A nanobody on the helices of a bacterial Hpt domain-containing protein

The starting design is a nanobody that lies across a helical face of its target, a bacterial Hpt domain-containing protein. Structures and binding outcomes throughout are computed predictions, not measurements. Numbering is sequential along each chain, not by an antibody scheme.

Target: MTGNVTVLRPKDSIRQDSAPVVAIYRDLGTAQAEQVVTRALGELALTMSGLAAQVRAHDLNDLSRQLRRLQRMAGQLGMISLGAVAGDVRLCLEQGDVTAFSAVWARLIRVAERSLAPDRSLLDQML

Starting nanobody: EVQLVESGGGVVQPGGSLRLSCVASRISLGGRLMAWYRQTPGNQRDWLATIFPLIAAIYADSVKGRFTVSRDNAKNTVYLQMNSLRPEDTALYYCRDYDSGYWGQGTLVTVSS

This is the structural model for those sequences.
């Protein structure tokens, strides 16, 4: 057994579309595009941290709106899996399904950690 | 489909100010990256600024300190406040989200005596 390495399952596969980010680099050039993309990723990370704090505090008010913000920015950066799981969490909230919420929330955390990791090689692959 | 409509352009003297508006339909601007561009005849569009949902905007060096962006989510509008205008700021100004390929008609700013 390979220890604690997280292996992507069919529901947890990470899908990213590079086209939105490539277009930002094309429009702005490397230096300015790096600033835009880096700050956008930083805002996604801050949004995830805020969502996690809300869930830990059992403060689910406004959670759906914050998840929609996450979903919209993920879409603008081509982060397909992150956007999709954020949508799934919103669906669980709308349905009042506490058990499904817990499972899908854990999946959102895993997908966000992989999508927002500051891995330079991933960024280079996107370029 | 998604429409972004720029307005607020006009004729202004050097040193003057203008505020441009960009009103969106069929999408909510909240939570989106938005940008302002400008174009002079015969040239490519120049990026001016990017507006983030929560964090501070960033600006091209040519307008930093003179231009400020903001948004009003209740009016589904983003703004470009232009101060200390110069003749070289004369251009057609556009807003854009990063998802769409649409460019609107823009709004014309003319800075002249």
């Amino acid at each position: 057994m390979t220890g604690n390495v997280t292996v992507l399952r069919p529901k947890d596969s990470i899908r990213q579309d590079s086209a939105p980010v490539v277009a930002i680099y094309r429009d702005l050039g490397t230096a300015q595009a790096e600033q835009v993309v880096t700050r956008a990723l930083g805002e996604l990370a801050l949004t995830m941290s805020g969502l996690a704090a809300q869930v830990r505090a059992h403060d689910l008010n406004d959670l759906s709106r914050q998840l929609r913000r996450l979903q919209r920015m993920a879409g603008q950066l081509g982060m397909i899996s992150l956007g999709a799981v954020a949508g799934d969490v919103r669906l669980c909230l709308e349905q009042g399904d506490v058990t499904a919420f817990s499972a899908v929330w854990a999946r959102l955390i895993r997908v966000a950690e992989r999508s927002l990791a500051p891995d330079r090689s991933l960024l280079d692959q996107m370029l | 489909e998604v429409q972004l409509v720029e307005s607020g352009g006009g004729v202004v003297q050097p040193g003057g100010s203008l505020r441009l508006s960009c009103v969106a339909s069929r999408i909510s601007l909240g939570g989106r990256l938005m940008a302002w561009y400008r174009q002079t005849p015969g040239n490519q569009r120049d990026w001016l600024a990017t507006i983030f949902p929560l964090i501070a905007a960033i600006y091209a060096d040519s307008v930093k300190g003179r231009f400020t962006v903001s948004r009003d989510n209740a009016k589904n509008t983003v703004y470009l406040q232009m101060n200390s205008l110069r003749p070289e700021d004369t251009a057609l100004y556009y807003c854009r989200d990063y998802d769409s390929g649409y460019w609107g008609q823009g709004t014309l700013v003319t800075v002249s005596s």

The binder's CDR1 hydrogen-bonds to the target's Arg72 and Gln76, while CDR2 covers the stretch from Gln35 to Glu43 and reaches Arg69 and Met73. Framework Trp47 rests on the target's Leu28 and Gln32. CDR3 meets the target's Ile24 and Gln76, and its Arg96 forms a salt bridge with Asp27. Each candidate is made from, and compared with, the best design so far, called the reference. All mutations are in the binder.

The first candidate combines F52L, P53G and I58V in CDR2. Phe52 lies on the target's Val36, Arg39 and Ala40, Pro53 on Glu43, Arg69 and Met73, and Ile58 on Gln35, Val36 and Arg39. Predicted binding is weaker, and the starting design remains the reference. No reliable pose emerges. Smaller side chains and a more flexible backbone may loosen the loop, though no mutation can be singled out.

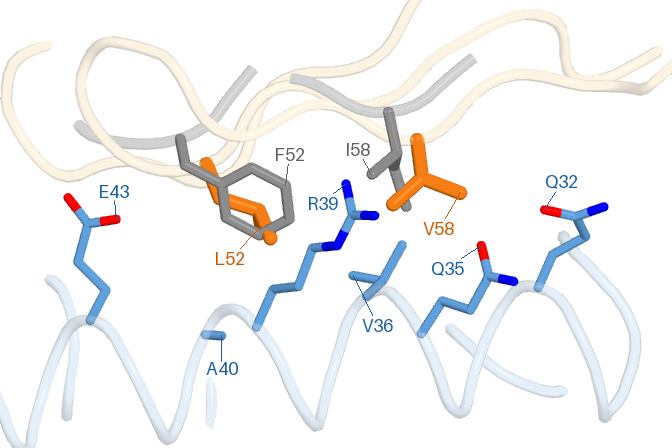
F52L and I58V near the target's Val36, Arg39 and Ala40, with old side chains gray, new ones orange and target residues blue. The close-ups each come from a single predicted structure, whose polar contacts are dashed; a bond that most other predictions lack is treated as absent in the text.

I55R replaces a CDR2 isoleucine that touches the target's Arg39 and Glu43 and bonds to Glu43 through its backbone. Predicted binding is stronger, and the candidate becomes the reference. Arg55 only grazes that glutamate, and neighboring binder residues lose more contacts than they gain. A positive charge near Glu43 might help, but the contacts do not explain the improvement.

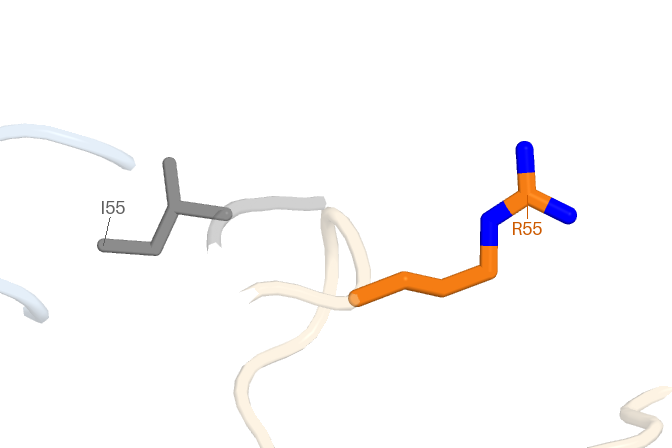
I55R, with the old binder laid onto the new pose and no target residue close enough to draw.

G30H adds a side chain in CDR1, where Gly30 makes a backbone hydrogen bond to the target's Arg72. Predicted binding is about the same, so glycine stays. His30 keeps that bond, lies against the target's Arg65 and Arg69, and bonds to the backbone of Arg65. There is apparently room here, but extra contact need not bring a benefit.

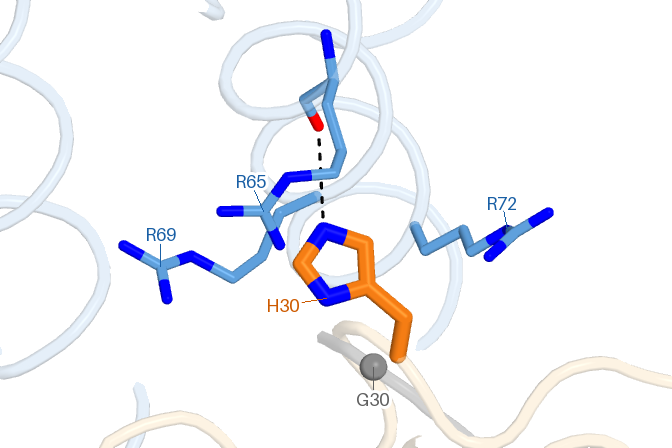
G30H beside the target's Arg65, Arg69 and Arg72.

Y98I alters CDR3, where Tyr98 now rests on the target's Leu28. The result is much weaker predicted binding, and tyrosine is retained. The candidate cannot be placed with confidence. Isoleucine is hydrophobic but short and branched, which suggests that this patch needs the reach or flat face of a ring.

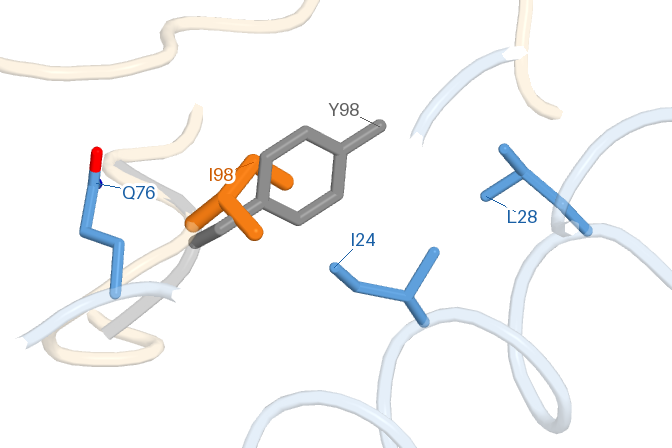
Y98I laid onto the earlier pose, near the target's Ile24, Leu28 and Gln76.

P53Y exchanges a CDR2 proline whose partner at this stage is the target's Met73. Predicted binding strengthens, and the mutation is carried forward. Tyr53 covers the target's Ala40 as well as Met73, hydrogen-bonds to Gln76, and makes a backbone bond to Glu43. The ring probably fills nonpolar space between the helices while its hydroxyl finds a polar partner.

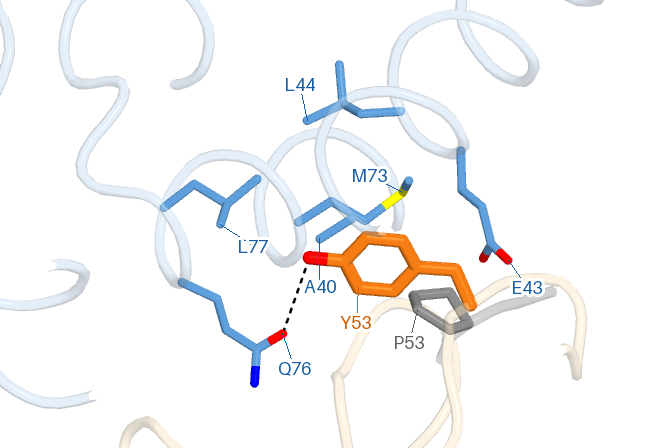
P53Y among the target's Ala40, Glu43, Met73 and Gln76.

G30Q, L54K and R55Y come together next. Gly30 bonds to the target's Arg72, Leu54 bonds to Glu43 through its backbone and leans on Glu43 and Leu46, and Arg55 has no consistent partner. Predicted binding is far weaker, and the set is dropped. With no dependable pose the cause is uncertain, although lysine would put a charge where leucine meets nonpolar surface.

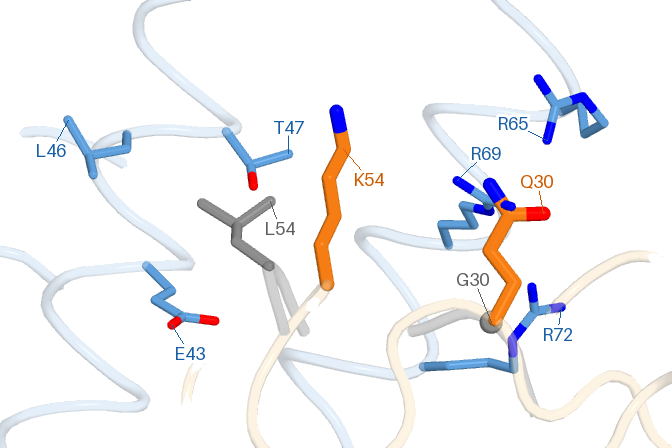
L54K and G30Q laid onto the earlier pose, near the target's Glu43, Leu46, Arg69 and Arg72.

Another candidate carries G30R, G31D and I58F. Gly30 bonds to the target's Arg72, Gly31 makes a backbone-to-backbone hydrogen bond with Met73, and Ile58 sits on Gln35 and Val36. Predicted binding weakens sharply, leaving the reference unchanged. No convincing complex forms. Arginine among the target's arginines, a side chain at the close backbone contact, or added bulk over Val36 could each be responsible.

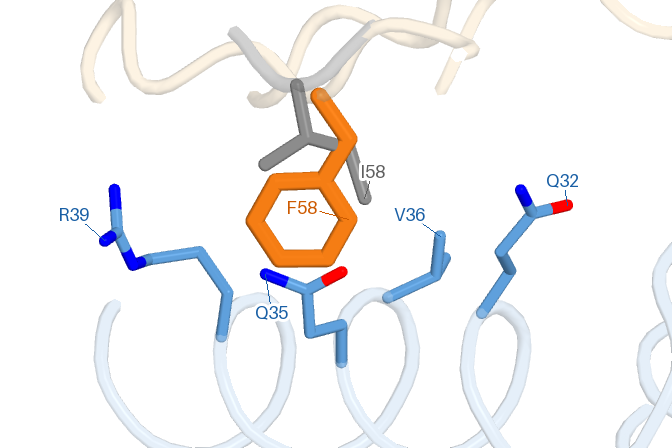
I58F laid onto the earlier pose, beside the target's Gln35, Val36 and Arg39.

Y53Q replaces the tyrosine that covers the target's Ala40 and Met73 and bonds to Glu43 and Gln76. Much weaker binding is predicted, so Tyr53 stays. The pose becomes uncertain. Glutamine can form hydrogen bonds, but both tyrosine and proline offer more nonpolar surface, which seems to be what Met73 requires.

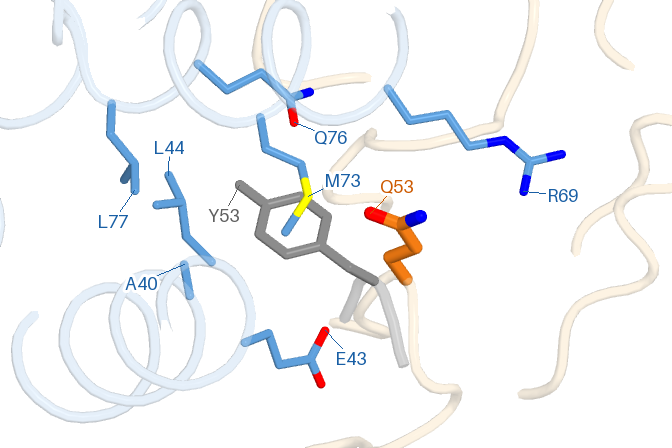
Y53Q among the target's Ala40, Glu43, Met73 and Gln76.

G30S returns to the glycine whose backbone bonds to the target's Arg72. Predicted binding is stronger, making this the new reference. Ser30 preserves that bond and adds one to the target's Arg69, which also gains a backbone bond from the binder's Tyr53. A small hydroxyl may engage this arginine more usefully than the bulkier histidine does.

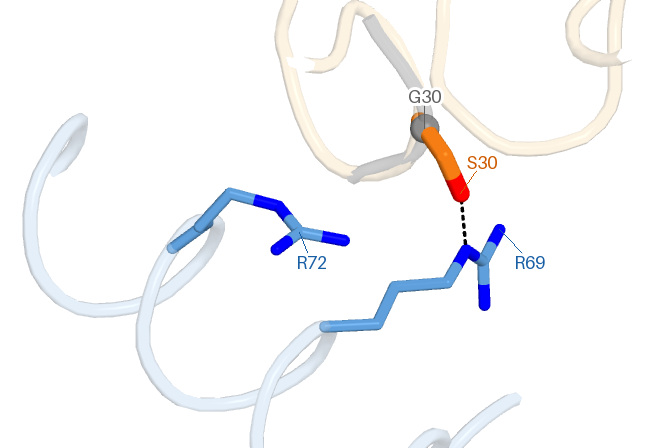
G30S beside the target's Arg69 and Arg72.

L54D, A56S and D99L span CDR2 and CDR3. Leu54 contacts the target's Glu43 and Leu46, Ala56 skims Arg39 and Glu43, and Asp99 rests on Gln76. Predicted binding is much weaker, and none is adopted. Asp54 forms a salt bridge with the target's Arg39, Ser56 bonds to the same arginine, and Leu99 reaches Pro20, Gly75 and Gln76. However, Asp54 also sits near the negative Glu43, and the binder's Ser30, Gly31 and Tyr53 lose hydrogen bonds. Repulsion and a disturbed fit plausibly outweigh the additions.

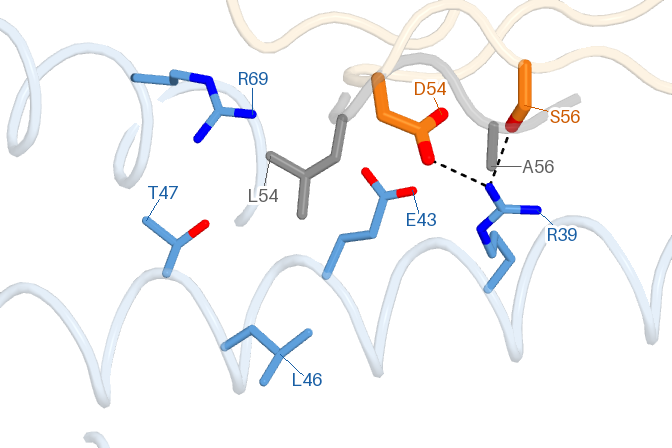
L54D and A56S near the target's Arg39, Glu43 and Leu46.

R32K, F52Y and Y98L alter all three loops. Arg32 lightly brushes the target's Arg72 and Gln76, Phe52 covers Val36, Arg39, Ala40 and Glu43, and Tyr98 now touches Ile24. The reference stands, because predicted binding is far weaker. No trustworthy pose is found. Losing the ring at 98 echoes the isoleucine result, but the other mutations may contribute.

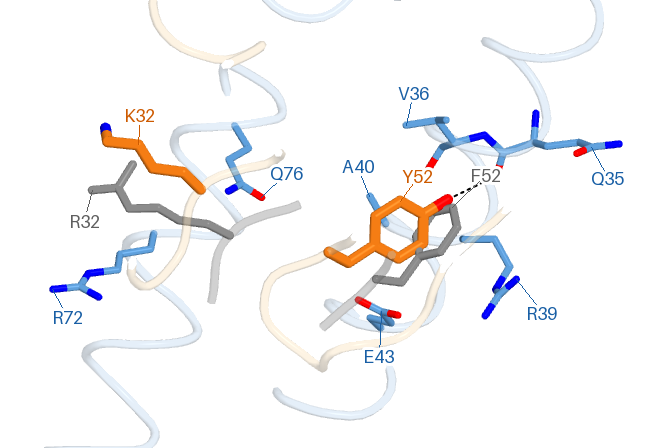
F52Y and R32K near the target's Val36, Arg39, Glu43, Arg72 and Gln76.

S28T, F52L and Y98F also touch every loop. Ser28 lies against the target's Arg72, Phe52 spans Val36 to Glu43, and Tyr98 meets Ile24. Stronger binding is predicted, and all three enter the reference. Thr28 stays on the target's Arg72, Leu52 contacts just Arg39 and Glu43, and Phe98 spreads over Ile24, Asp27 and Leu28. A ring without a hydroxyl may sit better on that largely nonpolar patch, though the credit belongs to the set. F52L, part of the weaker first candidate, is evidently tolerable in this company.

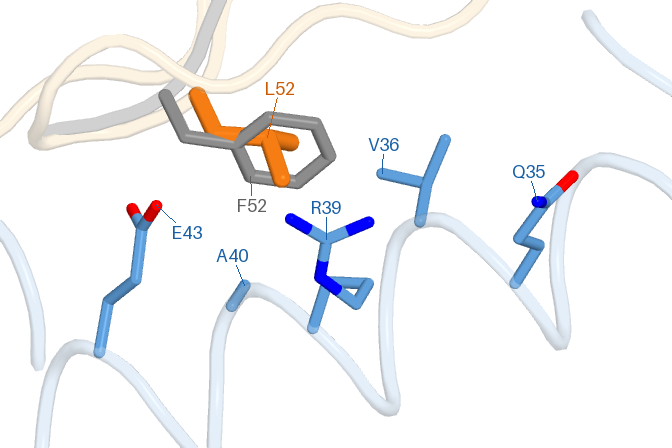
F52L beside the target's Val36, Arg39, Ala40 and Glu43.

R32S and I58T substitute small polar residues for Arg32, at the fringe of the target's Arg72 and Gln76, and Ile58, on Gln35 and Val36. Predicted binding weakens, and the pair is set aside. Ser32 remains peripheral, Thr58 keeps only Val36, and the binder's Thr28 and Ser30 lose their hold on Arg72. Thinner nonpolar cover and a shifted CDR1 could both matter.

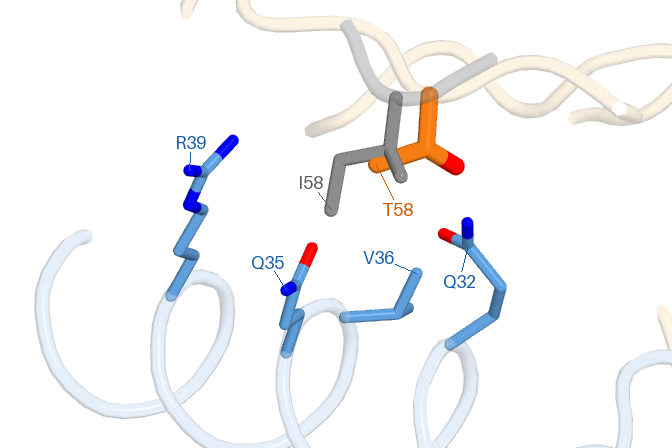
I58T near the target's Gln35, Val36 and Arg39.

Y53P restores the original proline, alongside D99L. Tyr53 by now lies on the target's Ala40, Glu43, Met73 and Leu77 and bonds to Glu43, Arg69 and Gln76, whereas Asp99 hardly reaches Gln76. Predicted binding is stronger, and both mutations are kept. Pro53 touches only Met73, and Ser30 loses its bond to Arg69. Meanwhile Leu99 settles on the target's Pro20 and Gln76, and the binder's Arg32 and Leu52 gain contact with Gln76 and Ala40, respectively. Since tyrosine earlier outperformed proline, the new nonpolar contact at 99 is a plausible source of the gain, but neither mutation is tested alone in this background.

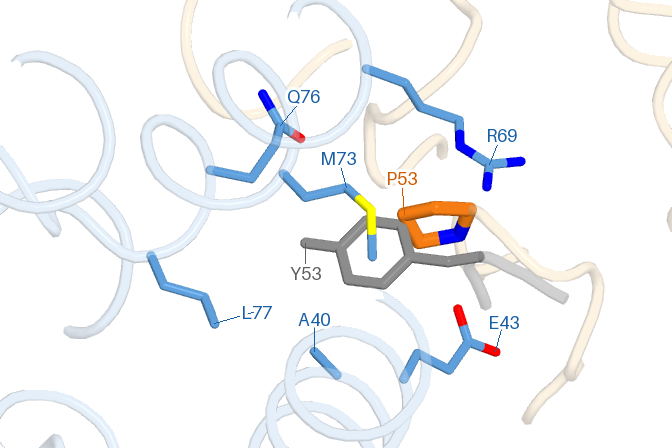
Y53P among the target's Ala40, Glu43, Met73 and Leu77.

T28S, P53D and R96Q follow. Thr28 rests on the target's Arg72 and Pro53 on Met73, while Arg96 no longer has a steady partner. Predicted binding becomes much weaker, and the reference holds. The binder has no well-defined placement. Aspartate beside the target's Met73 and Glu43 is a likely liability, in keeping with the glutamine result, though it is not isolated.

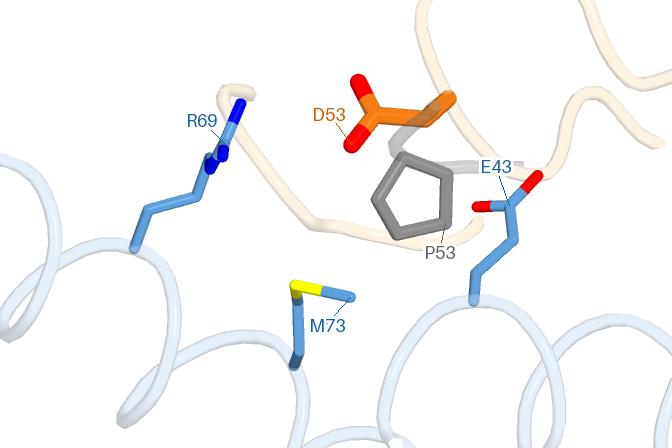
P53D laid onto the earlier pose, near the target's Glu43, Arg69 and Met73.

Y59S removes a CDR2 ring that only brushes the target's Gln32. Predicted binding is essentially unchanged, and the mutation is not taken up. Ser59 is equally marginal, suggesting that this position contributes little.

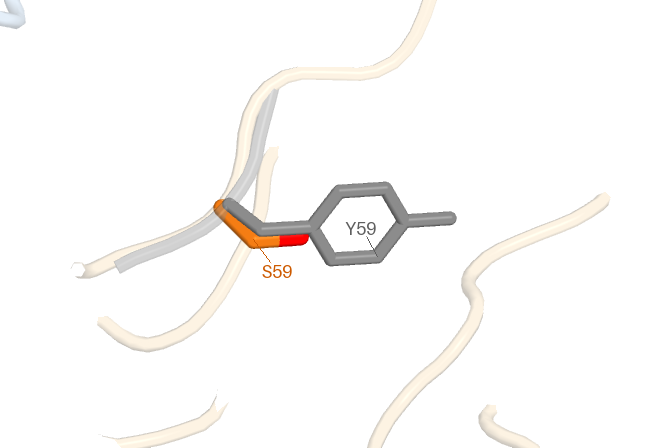
Y59S, with no target residue close enough to draw.

G31A adds a methyl group to the CDR1 glycine whose backbone bonds to that of the target's Met73. Weaker binding is predicted, so glycine remains. Ala31 touches the target's Arg72 instead, and the binder's Thr28 and Ser30 lose their contacts with that arginine, although Pro53 gains a backbone bond to Arg69. Even a methyl seems enough to displace this closely fitted loop.

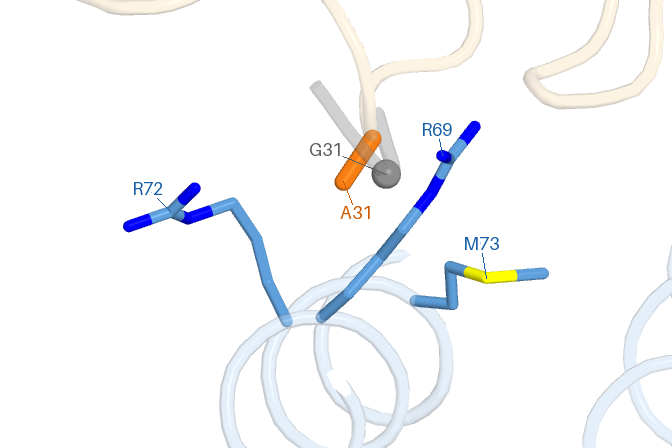
G31A beside the target's Arg69, Arg72 and Met73.

T28K places a positive charge where Thr28 lies against the target's Arg72. Predicted binding hardly moves, and threonine is kept. Lys28 maintains the contact, perhaps because its flexible chain can hold the charge away from the arginine.

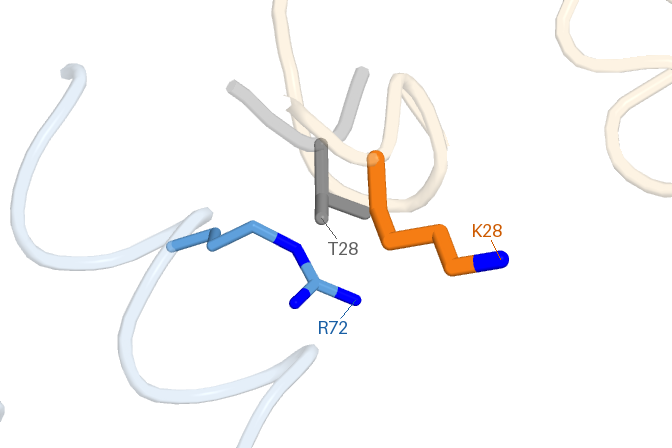
T28K beside the target's Arg72.

The best design overall is the reference established by Y53P and D99L. It differs from the start by S28T, G30S, F52L, I55R, Y98F and D99L, and has a confidently modeled interface and much stronger predicted binding.

Final nanobody: EVQLVESGGGVVQPGGSLRLSCVASRITLSGRLMAWYRQTPGNQRDWLATILPLRAAIYADSVKGRFTVSRDNAKNTVYLQMNSLRPEDTALYYCRDFLSGYWGQGTLVTVSS

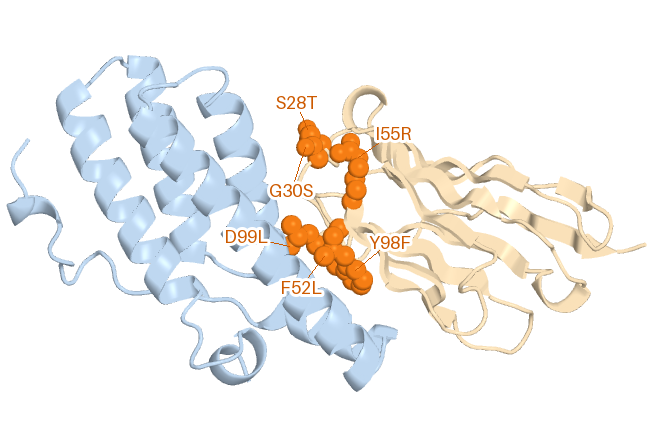
The final complex, with the target pale blue, the binder pale orange and side chains that differ from the start as orange spheres.

The predictions favor a CDR1 that approaches closely enough for its backbone to bond with the target's Arg72, Met73 and Gln76, through binder positions 30, 31 and 33. Serine suits 30 and glycine is preferred at 31, while 28 is more tolerant. In CDR2 they favor nonpolar surface, with Leu52, Leu54 and Ile58 along the target's Gln35 to Glu43 and proline or tyrosine at 53 against Met73. The backbones of binder residues 54 and 56 bond to Glu43, and arginine is preferred to isoleucine at 55 for reasons that remain unclear.

On the target's Ile24, Asp27 and Leu28, the predictions favor an aromatic ring at binder position 98, flanked by framework Tyr37 and Trp47, with Leu99 reaching Pro20 in the best design. They disfavor glutamine at 53, alanine at 31 and isoleucine at 98. Charges at 53 or 54 and replacements for Ile58 also look risky, although that evidence comes only from combined mutations.